# Mutations in a nanobody designed against a dehydrogenase from Clostridiales Family XVII. Incertae Sedis

Target sequence: MIAIARLADEARAEQMGQLFQTLLGLPPEQQREQMQALIGQMAEQATDAEYLALCRTNMTLAAQLPEPVLQGFLDLRRQAVAALPAAWQERDQRLLMEAFRTLPESVQAPIGRVMGL

Starting nanobody, numbered sequentially along the chain: QVQLVESGGGLVQAGGSLRLSCAASGRLSGILYTGWFRQAPGKEREIVGAIIYRIGLTYYADSVRGRVTISRDYAQNTVYLQMNSLKPEDTAVYYCAALIEDKDDGSGDFTPYEYWGQGTQVTVSS

Predicted complex (target, then binder):
Amino acid sequence: MIAIARLADEARAEQMGQLFQTLLGLPPEQQREQMQALIGQMAEQATDAEYLALCRTNMTLAAQLPEPVLQGFLDLRRQAVAALPAAWQERDQRLLMEAFRTLPESVQAPIGRVMGL
Amino acid sequence: QVQLVESGGGLVQAGGSLRLSCAASGRLSGILYTGWFRQAPGKEREIVGAIIYRIGLTYYADSVRGRVTISRDYAQNTVYLQMNSLKPEDTAVYYCAALIEDKDDGSGDFTPYEYWGQGTQVTVSS
Repeated sequence: MIAIARLADEARAEQMGQLFQTLLGLPPEQQREQMQALIGQMAEQATDAEYLALCRTNMTLAAQLPEPVLQGFLDLRRQAVAALPAAWQERDQRLLMEAFRTLPESVQAPIGRVMGL
Repeated sequence: QVQLVESGGGLVQAGGSLRLSCAASGRLSGILYTGWFRQAPGKEREIVGAIIYRIGLTYYADSVRGRVTISRDYAQNTVYLQMNSLKPEDTAVYYCAALIEDKDDGSGDFTPYEYWGQGTQVTVSS
């Protein structure tokens, strides 16, 4: 995960797109477990810059999903984060919002609609 | 700028099969997803499935998984929904939708726009 954060934007999007494909192909419990492990690794090991880069790319790809698929993905992510230590949840919330504010309207609008922002 | 036209709906007996078509015309560069949705009387519209091009995934809703297949014909700019083992519960208006990057929408922003067809009725009799 962290090495992907250091790629150029296009290469990062390609690698994260493959992760999306793999993740969404798993049974729901395994999707949650894998997402929890990935976010936990980010929260433990990533710099803020690396974390933000991953969040920006992830939101950009997620915004291209059909809304029902996006809704399911964000619900699952919320469940995965809720299983992490409180300090990591707080870091995730802060950096997600920071990344969100840097993204174009075409990404903010679909994500904000589903998240109630 | 983009038009989607569904066809292939109709009346079919339970257990039967039906293939819906979604013909696309206009400026079709930059398609992000093409999907099928349905709305039964008195229910909310729900996704049936979609081809999500950026991540290379064909998604199917659990309610239809194993009974439907989405395929694409690039030469005719058409996406198909093949439905098998149809049940009365599959009775609905079926819609085609596509999310397309449209740089000529006049907004000045690069904003994807979601296009919808008019719908086609599928009725499955018992």

All structures were computer models, and their effects on binding were predicted rather than measured.

## Valine in place of Ile52, leucine in place of Ile55, isoleucine in place of Leu57

With these CDR2 mutations, the binder's predicted hold loosened relative to the starting design, which remained the template. On the target, position 52 traded Pro66 for Gln64, position 55 traded Gly17 for Leu61 and Leu65, and position 57 moved from Leu24 to Gln21. The binder's Gly56 lost its backbone hydrogen bond to target Gln21, and its Arg54 left target Leu61. All three side chains stayed hydrophobic, so shape probably mattered.

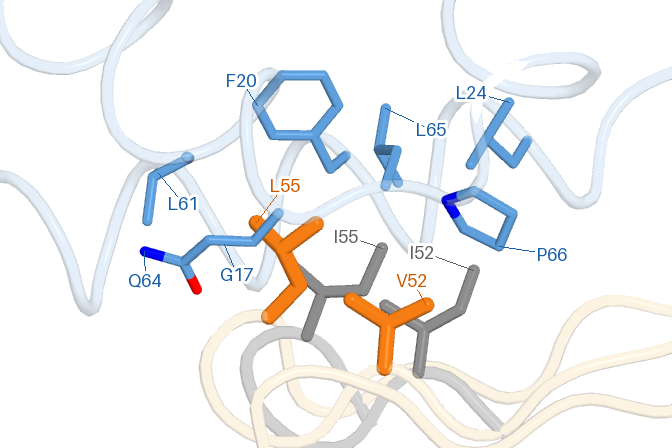
Leucine in place of Ile55 and valine in place of Ile52 near target Phe20, Leu61, Leu65 and Pro66, with old side chains gray, new ones orange and target residues blue. Here and below, any dashes link polar atoms that lie close in one sampled model; a bond that most other predictions lack is treated as absent in the text.

## Lysine in place of Tyr59, glutamine in place of Pro112

The predicted affinity of this mutant came out far behind the template's. The binder's Tyr59 had rested against target Val69, and its Pro112 against target Ser106. No reliable bound arrangement emerged for the mutant, so new contacts could not be read. A charged lysine may have been a poor substitute for a ring beside valine.

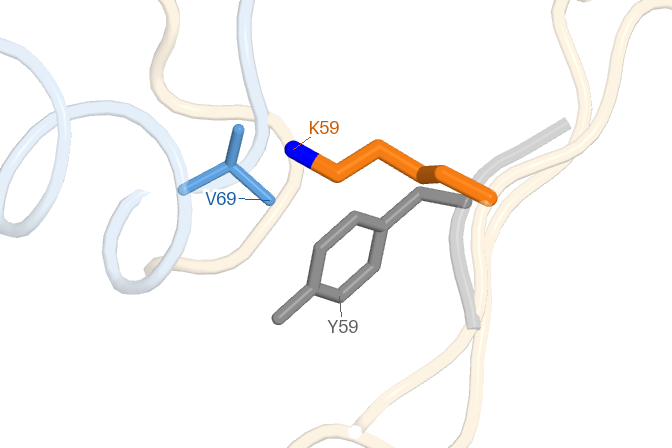
Lysine in place of Tyr59 near target Val69, with the mutant overlaid on the template's pose.

## Tyrosine in place of Leu32, arginine in place of Tyr59, isoleucine in place of Leu99

Given these mutations, the binder was expected to fall far short of the template. Both of its leucines had lain against target Gln64, and Tyr59 again gave way to a positive charge. The mutant could not be placed on the target with confidence, and the loss could not be assigned to one position.

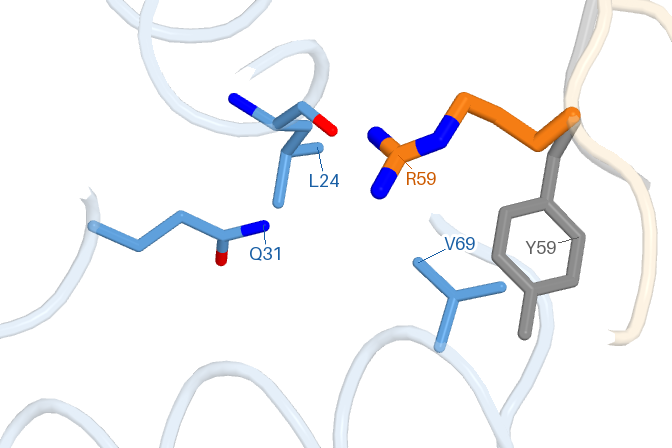
Arginine in place of Tyr59 near target Leu24, Gln31 and Val69, with the mutant overlaid on the template's pose.

## Tryptophan in place of Tyr33, asparagine in place of Thr58

With this pair adopted, the target was predicted to be held more tightly, and the mutant became the template. In CDR1, Trp33 covered target Leu65 and Pro66, as tyrosine had. Binder position 58 made no lasting contact before or after. The broader indole ring plausibly covered this hydrophobic patch better, although neither mutation was tried alone.

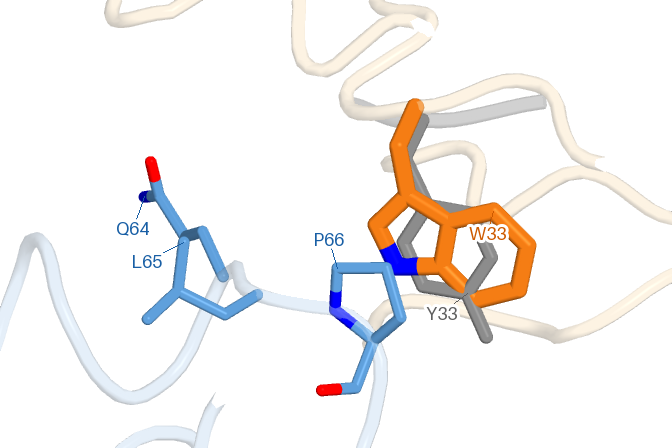
Tryptophan in place of Tyr33 beside target Gln64, Leu65 and Pro66.

## Tyrosine in place of Ile55, aspartate in place of Gly56, isoleucine in place of Leu57

This trio was a probable impairment to binding, and the template stayed. The binder's Tyr55 kept target Gly17 and Phe20, added Gln21, Leu24 and Leu65, and hydrogen-bonded to the Leu61 backbone and, through its own backbone, to Gln21. Its Ile57 reached target Gln21 as well as Leu24.

However, the binder's Asp56 only grazed target Gln21, losing glycine's backbone bond, and its framework Ile47 left target Pro66. The bulky tyrosine may have shifted the binder, and aspartate may have been unwelcome near target Glu14.

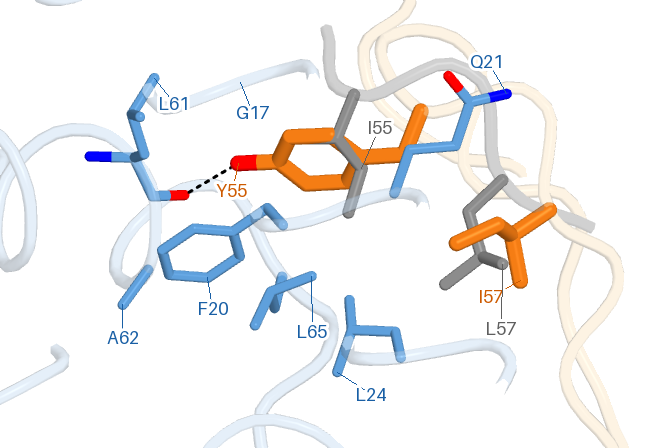
Tyrosine in place of Ile55 and isoleucine in place of Leu57 among target Gly17, Phe20, Gln21, Leu24, Leu61 and Leu65.

## Asparagine in place of Leu99, tyrosine in place of Pro112

With these CDR3 mutations, the modelled hold loosened, and neither was kept. The binder's Tyr112 pressed on target Ser106, which proline had only brushed in this template, and its Asp109 gained hydrogen bonds to that serine. Meanwhile, Asn99 gave up leucine's light touch on target Gln64, Trp33 lost target Leu65, and Arg54 lost target Leu61. Gains at the edge apparently did not repay the lost hydrophobic packing.

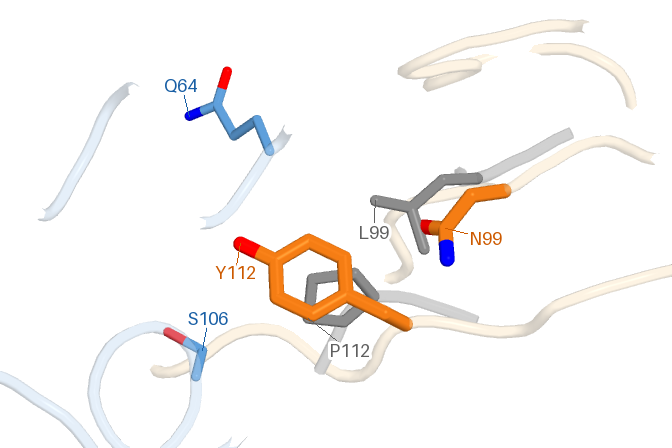
Tyrosine in place of Pro112 and asparagine in place of Leu99, with target Ser106 and Gln64.

## Tyrosine in place of Trp33, methionine in place of Arg54

This mutant's computed affinity came out far behind, and it was dropped. The restored Tyr33 still met target Leu65 and Pro66. The binder's Arg54 had lain against target Leu61 and hydrogen-bonded to Gln64, whereas Met54 merely packed against Gln64. Its Ile55 also lost target Gly17. Both the smaller ring and the missing arginine contacts could have contributed.

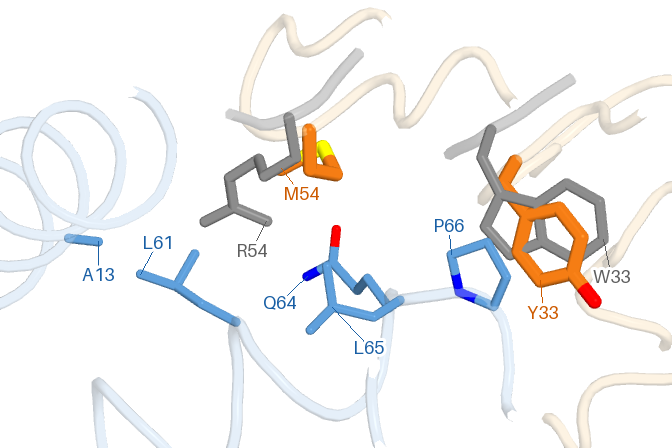
Tyrosine in place of Trp33 and methionine in place of Arg54 near target Leu61, Gln64, Leu65 and Pro66.

## Phenylalanine in place of Ala50, lysine in place of Tyr59, methionine in place of Phe110

Given these mutations, binding was expected to fall well below the template's. The binder's Ala50 had just reached target Pro66, and its Phe110 had skimmed target Ser106. As with the earlier positive charges at position 59, no trustworthy complex emerged. Replacing the tyrosine beside target Val69 was the common factor, though Phe50 might also have crowded the interface.

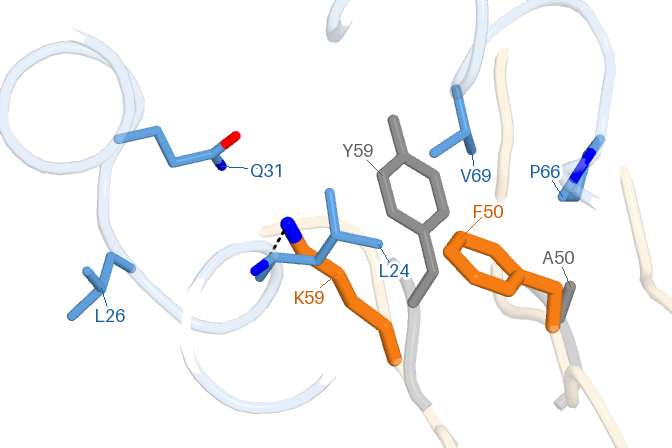
Lysine in place of Tyr59 and phenylalanine in place of Ala50 near target Leu24, Pro66 and Val69.

## Lysine in place of Gly56, histidine in place of Pro112

With these mutations adopted, the target was predicted to be held more tightly, and both entered the template. The binder's Lys56 preserved the backbone bond to target Gln21, so that bond did not require glycine. Its His112 settled against target Ser106 more fully than proline had. Positive charge near target Glu14 and a polar ring beside the serine were both plausible benefits, but they were not separated.

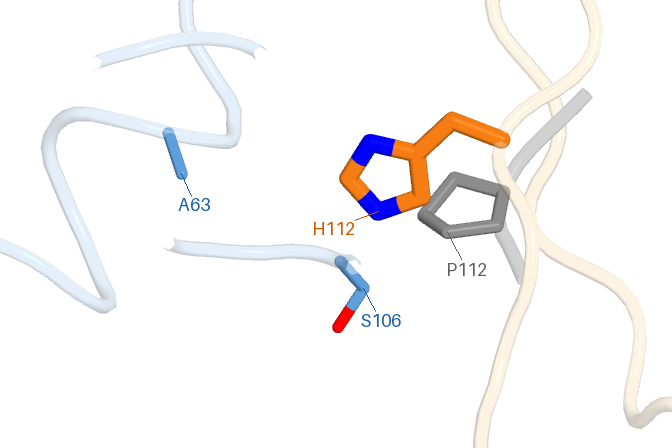
Histidine in place of Pro112 near target Ala63 and Ser106.

## Tyrosine in place of Ile55, isoleucine in place of Asp109

This pair probably impaired binding severely and was discarded. In this template, Ile55 packed against target Phe20. Tyrosine added target Gly17, Gln21 and Leu65 and again hydrogen-bonded to Gln21 and the Leu61 backbone. Binder position 109 lost a faint contact with target Pro104.

As in the earlier Tyr55 mutant, the binder's Ile47 left target Pro66 and position 56 lost its bond to target Gln21. The repetition suggested that tyrosine made its contacts at the expense of the binder's overall seating.

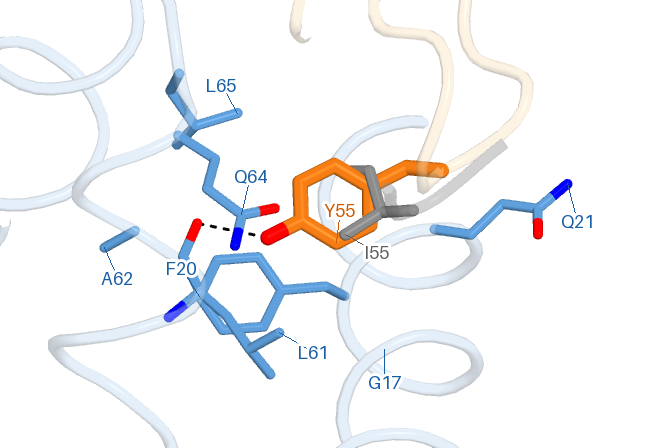
Tyrosine in place of Ile55 among target Gly17, Phe20, Gln21, Leu61 and Leu65.

## Arginine in place of Lys56, threonine in place of Ser107

With these mutations, the predicted hold was essentially unchanged, so the template stood. The binder's Arg56 kept the backbone bond to target Gln21 and added a salt bridge to Glu14. Its position 107 stayed clear of the target. Lysine may already have supplied most of the benefit of a positive charge.

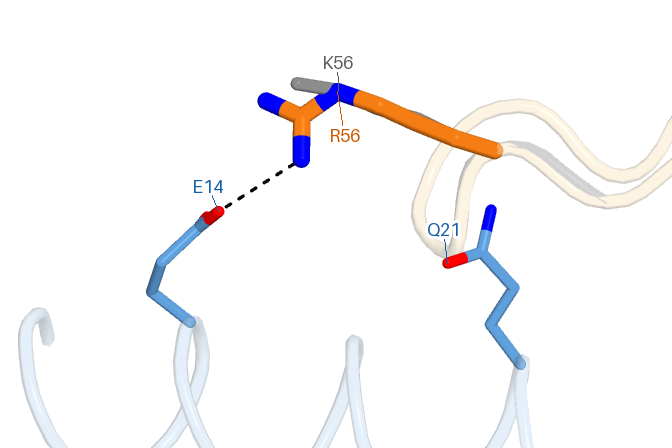
Arginine in place of Lys56 with target Glu14 and Gln21.

## Arginine in place of Lys56, glycine in place of Asp109

This mutant's predicted affinity came out about even, and the template was retained. The binder's Arg56 again engaged target Glu14 and Gln21, while its Gly109 lost aspartate's glancing contact with target Pro104. That contact thus seemed dispensable, which pointed further toward Tyr55 as the cause of the drop seen with Ile109.

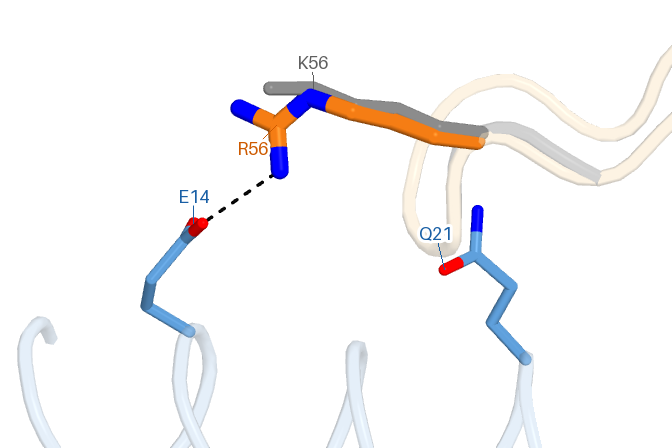
Arginine in place of Lys56 beside target Glu14 and Gln21.

## Asparagine in place of Leu32, phenylalanine in place of Tyr59

Given this pair, the mutant was expected to bind far more weakly than the template. The binder's Asn32 still lay against target Gln64 and added a hydrogen bond to it, while its Phe59 kept tyrosine's contact with target Val69. These contacts did not explain the drop. Losing leucine's nonpolar surface or tyrosine's hydroxyl may have been costly.

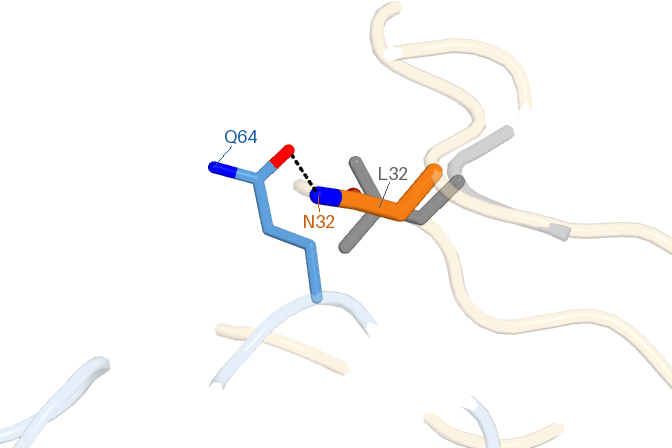
Asparagine in place of Leu32 beside target Gln64.

## Proline in place of Lys103, glutamine in place of Phe110, isoleucine in place of Thr111

With these CDR3 mutations, the target was predicted to be held about equally tightly, and none was kept. The binder's Gln110 made a backbone hydrogen bond to target Ser106, which phenylalanine had only skimmed, and its Asp109 moved against target Pro104. Binder positions 103 and 111 stayed off the target. These peripheral gains appeared to be worth little.

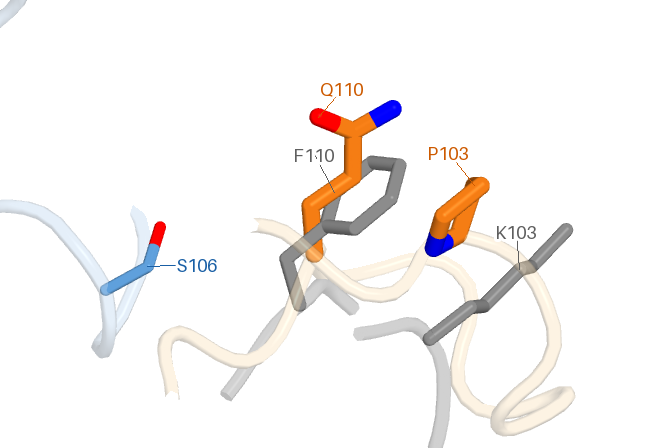
Glutamine in place of Phe110 and proline in place of Lys103, with target Ser106.

## Lysine in place of Tyr53, glutamine in place of Phe110, isoleucine in place of Thr111

This combination was a probable improvement in binding and became the template. The binder's Gln110 brushed target Ser106, as phenylalanine had, and Ile111 now did too. Position 53 had no persistent contact as either residue, so the contacts offered little explanation.

The preceding mutant shared Gln110 and Ile111, which implicated adding Lys53 or retaining Lys103. Extra positive charge in CDR2 may have suited the target's acidic Glu10 and Glu14.

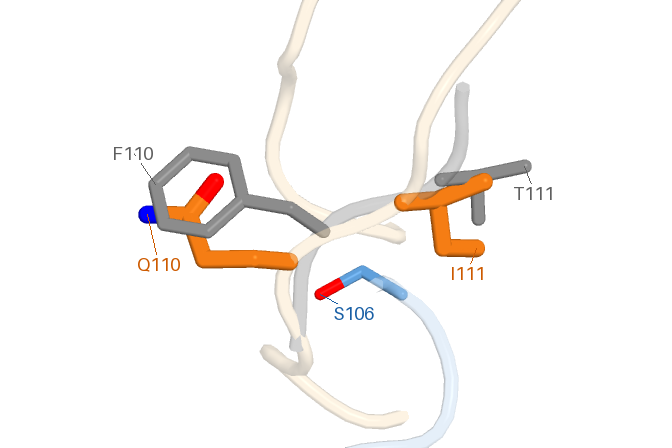
Glutamine in place of Phe110 and isoleucine in place of Thr111 near target Ser106.

## Valine in place of Arg54, proline in place of Lys103

With this pair, the modelled hold barely changed, and the template stayed. In the template, Arg54 formed salt bridges to target Glu10 and Glu14. Valine lost these but kept the packing against target Leu61 and Gln64, while the binder's Ile55 gained target Leu65. Binder position 103 again made no contact. Packing at position 54 may have mattered more than charge, consistent with Met54 having lost target Leu61.

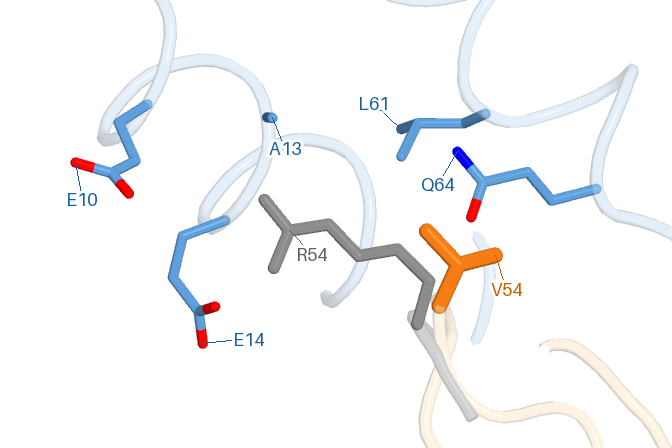
Valine in place of Arg54 near target Glu10, Glu14, Leu61 and Gln64.

## Tyrosine in place of Leu32, tyrosine in place of Ile111

This mutant's predicted affinity came out far behind the template's. The binder's Tyr32 met target Gln64, as leucine had, and its Leu99 gained contact there. However, Tyr111 lost the light touch on target Ser106, and Ile55 lost its backbone bond to target Gln21. The larger ring at position 32 may have disturbed the fit, though it was not tested alone.

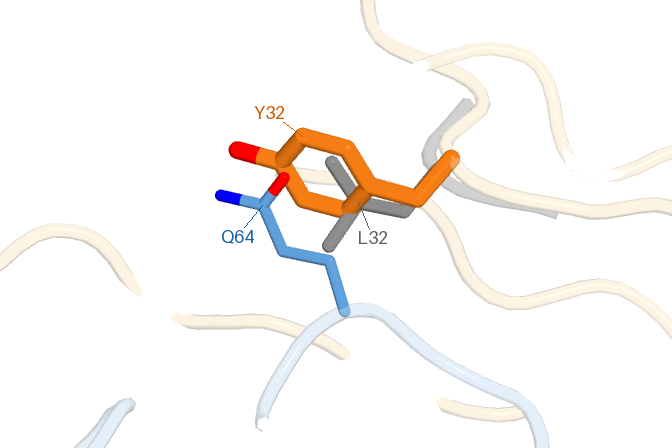
Tyrosine in place of Leu32 beside target Gln64.

## The final design and what the target wants

The best design was the template carrying Trp33, Lys53, Lys56, Asn58, Gln110, Ile111 and His112. It was predicted to bind far better than the starting nanobody, with a confidently modelled interface.

Final sequence: QVQLVESGGGLVQAGGSLRLSCAASGRLSGILWTGWFRQAPGKEREIVGAIIKRIKLNYYADSVRGRVTISRDYAQNTVYLQMNSLKPEDTAVYYCAALIEDKDDGSGDQIHYEYWGQGTQVTVSS

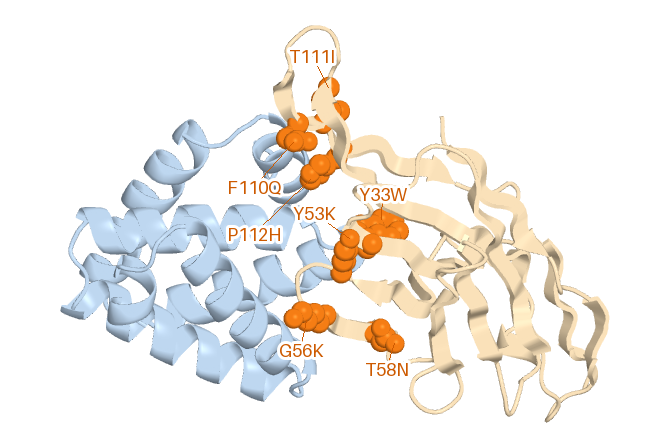
The whole final complex, with the target pale blue, the binder pale orange and side chains that differ from the start as orange spheres.

The predictions favored close hydrophobic cover of target Leu65, Pro66 and Pro68, supplied by the binder's Trp33 and Ile52 and its framework Phe37 and Ile47. They also favored keeping the binder's Leu32 against target Gln64 and its Tyr59 against target Val69. Every mutant that replaced either fared far worse, though always alongside other mutations.

In CDR2, the predictions favored aliphatic side chains of the original shape: Ile55 on target Gly17 and Phe20, and Leu57 on target Gln21 and Leu24. Backbone bonds from binder positions 55 and 56 to target Gln21 accompanied this fit. Lysine or arginine suited position 56, near target Glu14. Position 54 appeared to need packing against target Leu61 and Gln64, with arginine's salt bridges optional. CDR3 was more permissive, and its His112 packed against target Ser106 and hydrogen-bonded to that residue's backbone.

The predictions argued against positive charge at binder position 59, aspartate at 56, and tyrosine at 32 or 55. Added contacts generally did not help when they came at the cost of hydrophobic packing or the existing backbone bonds to target Gln21.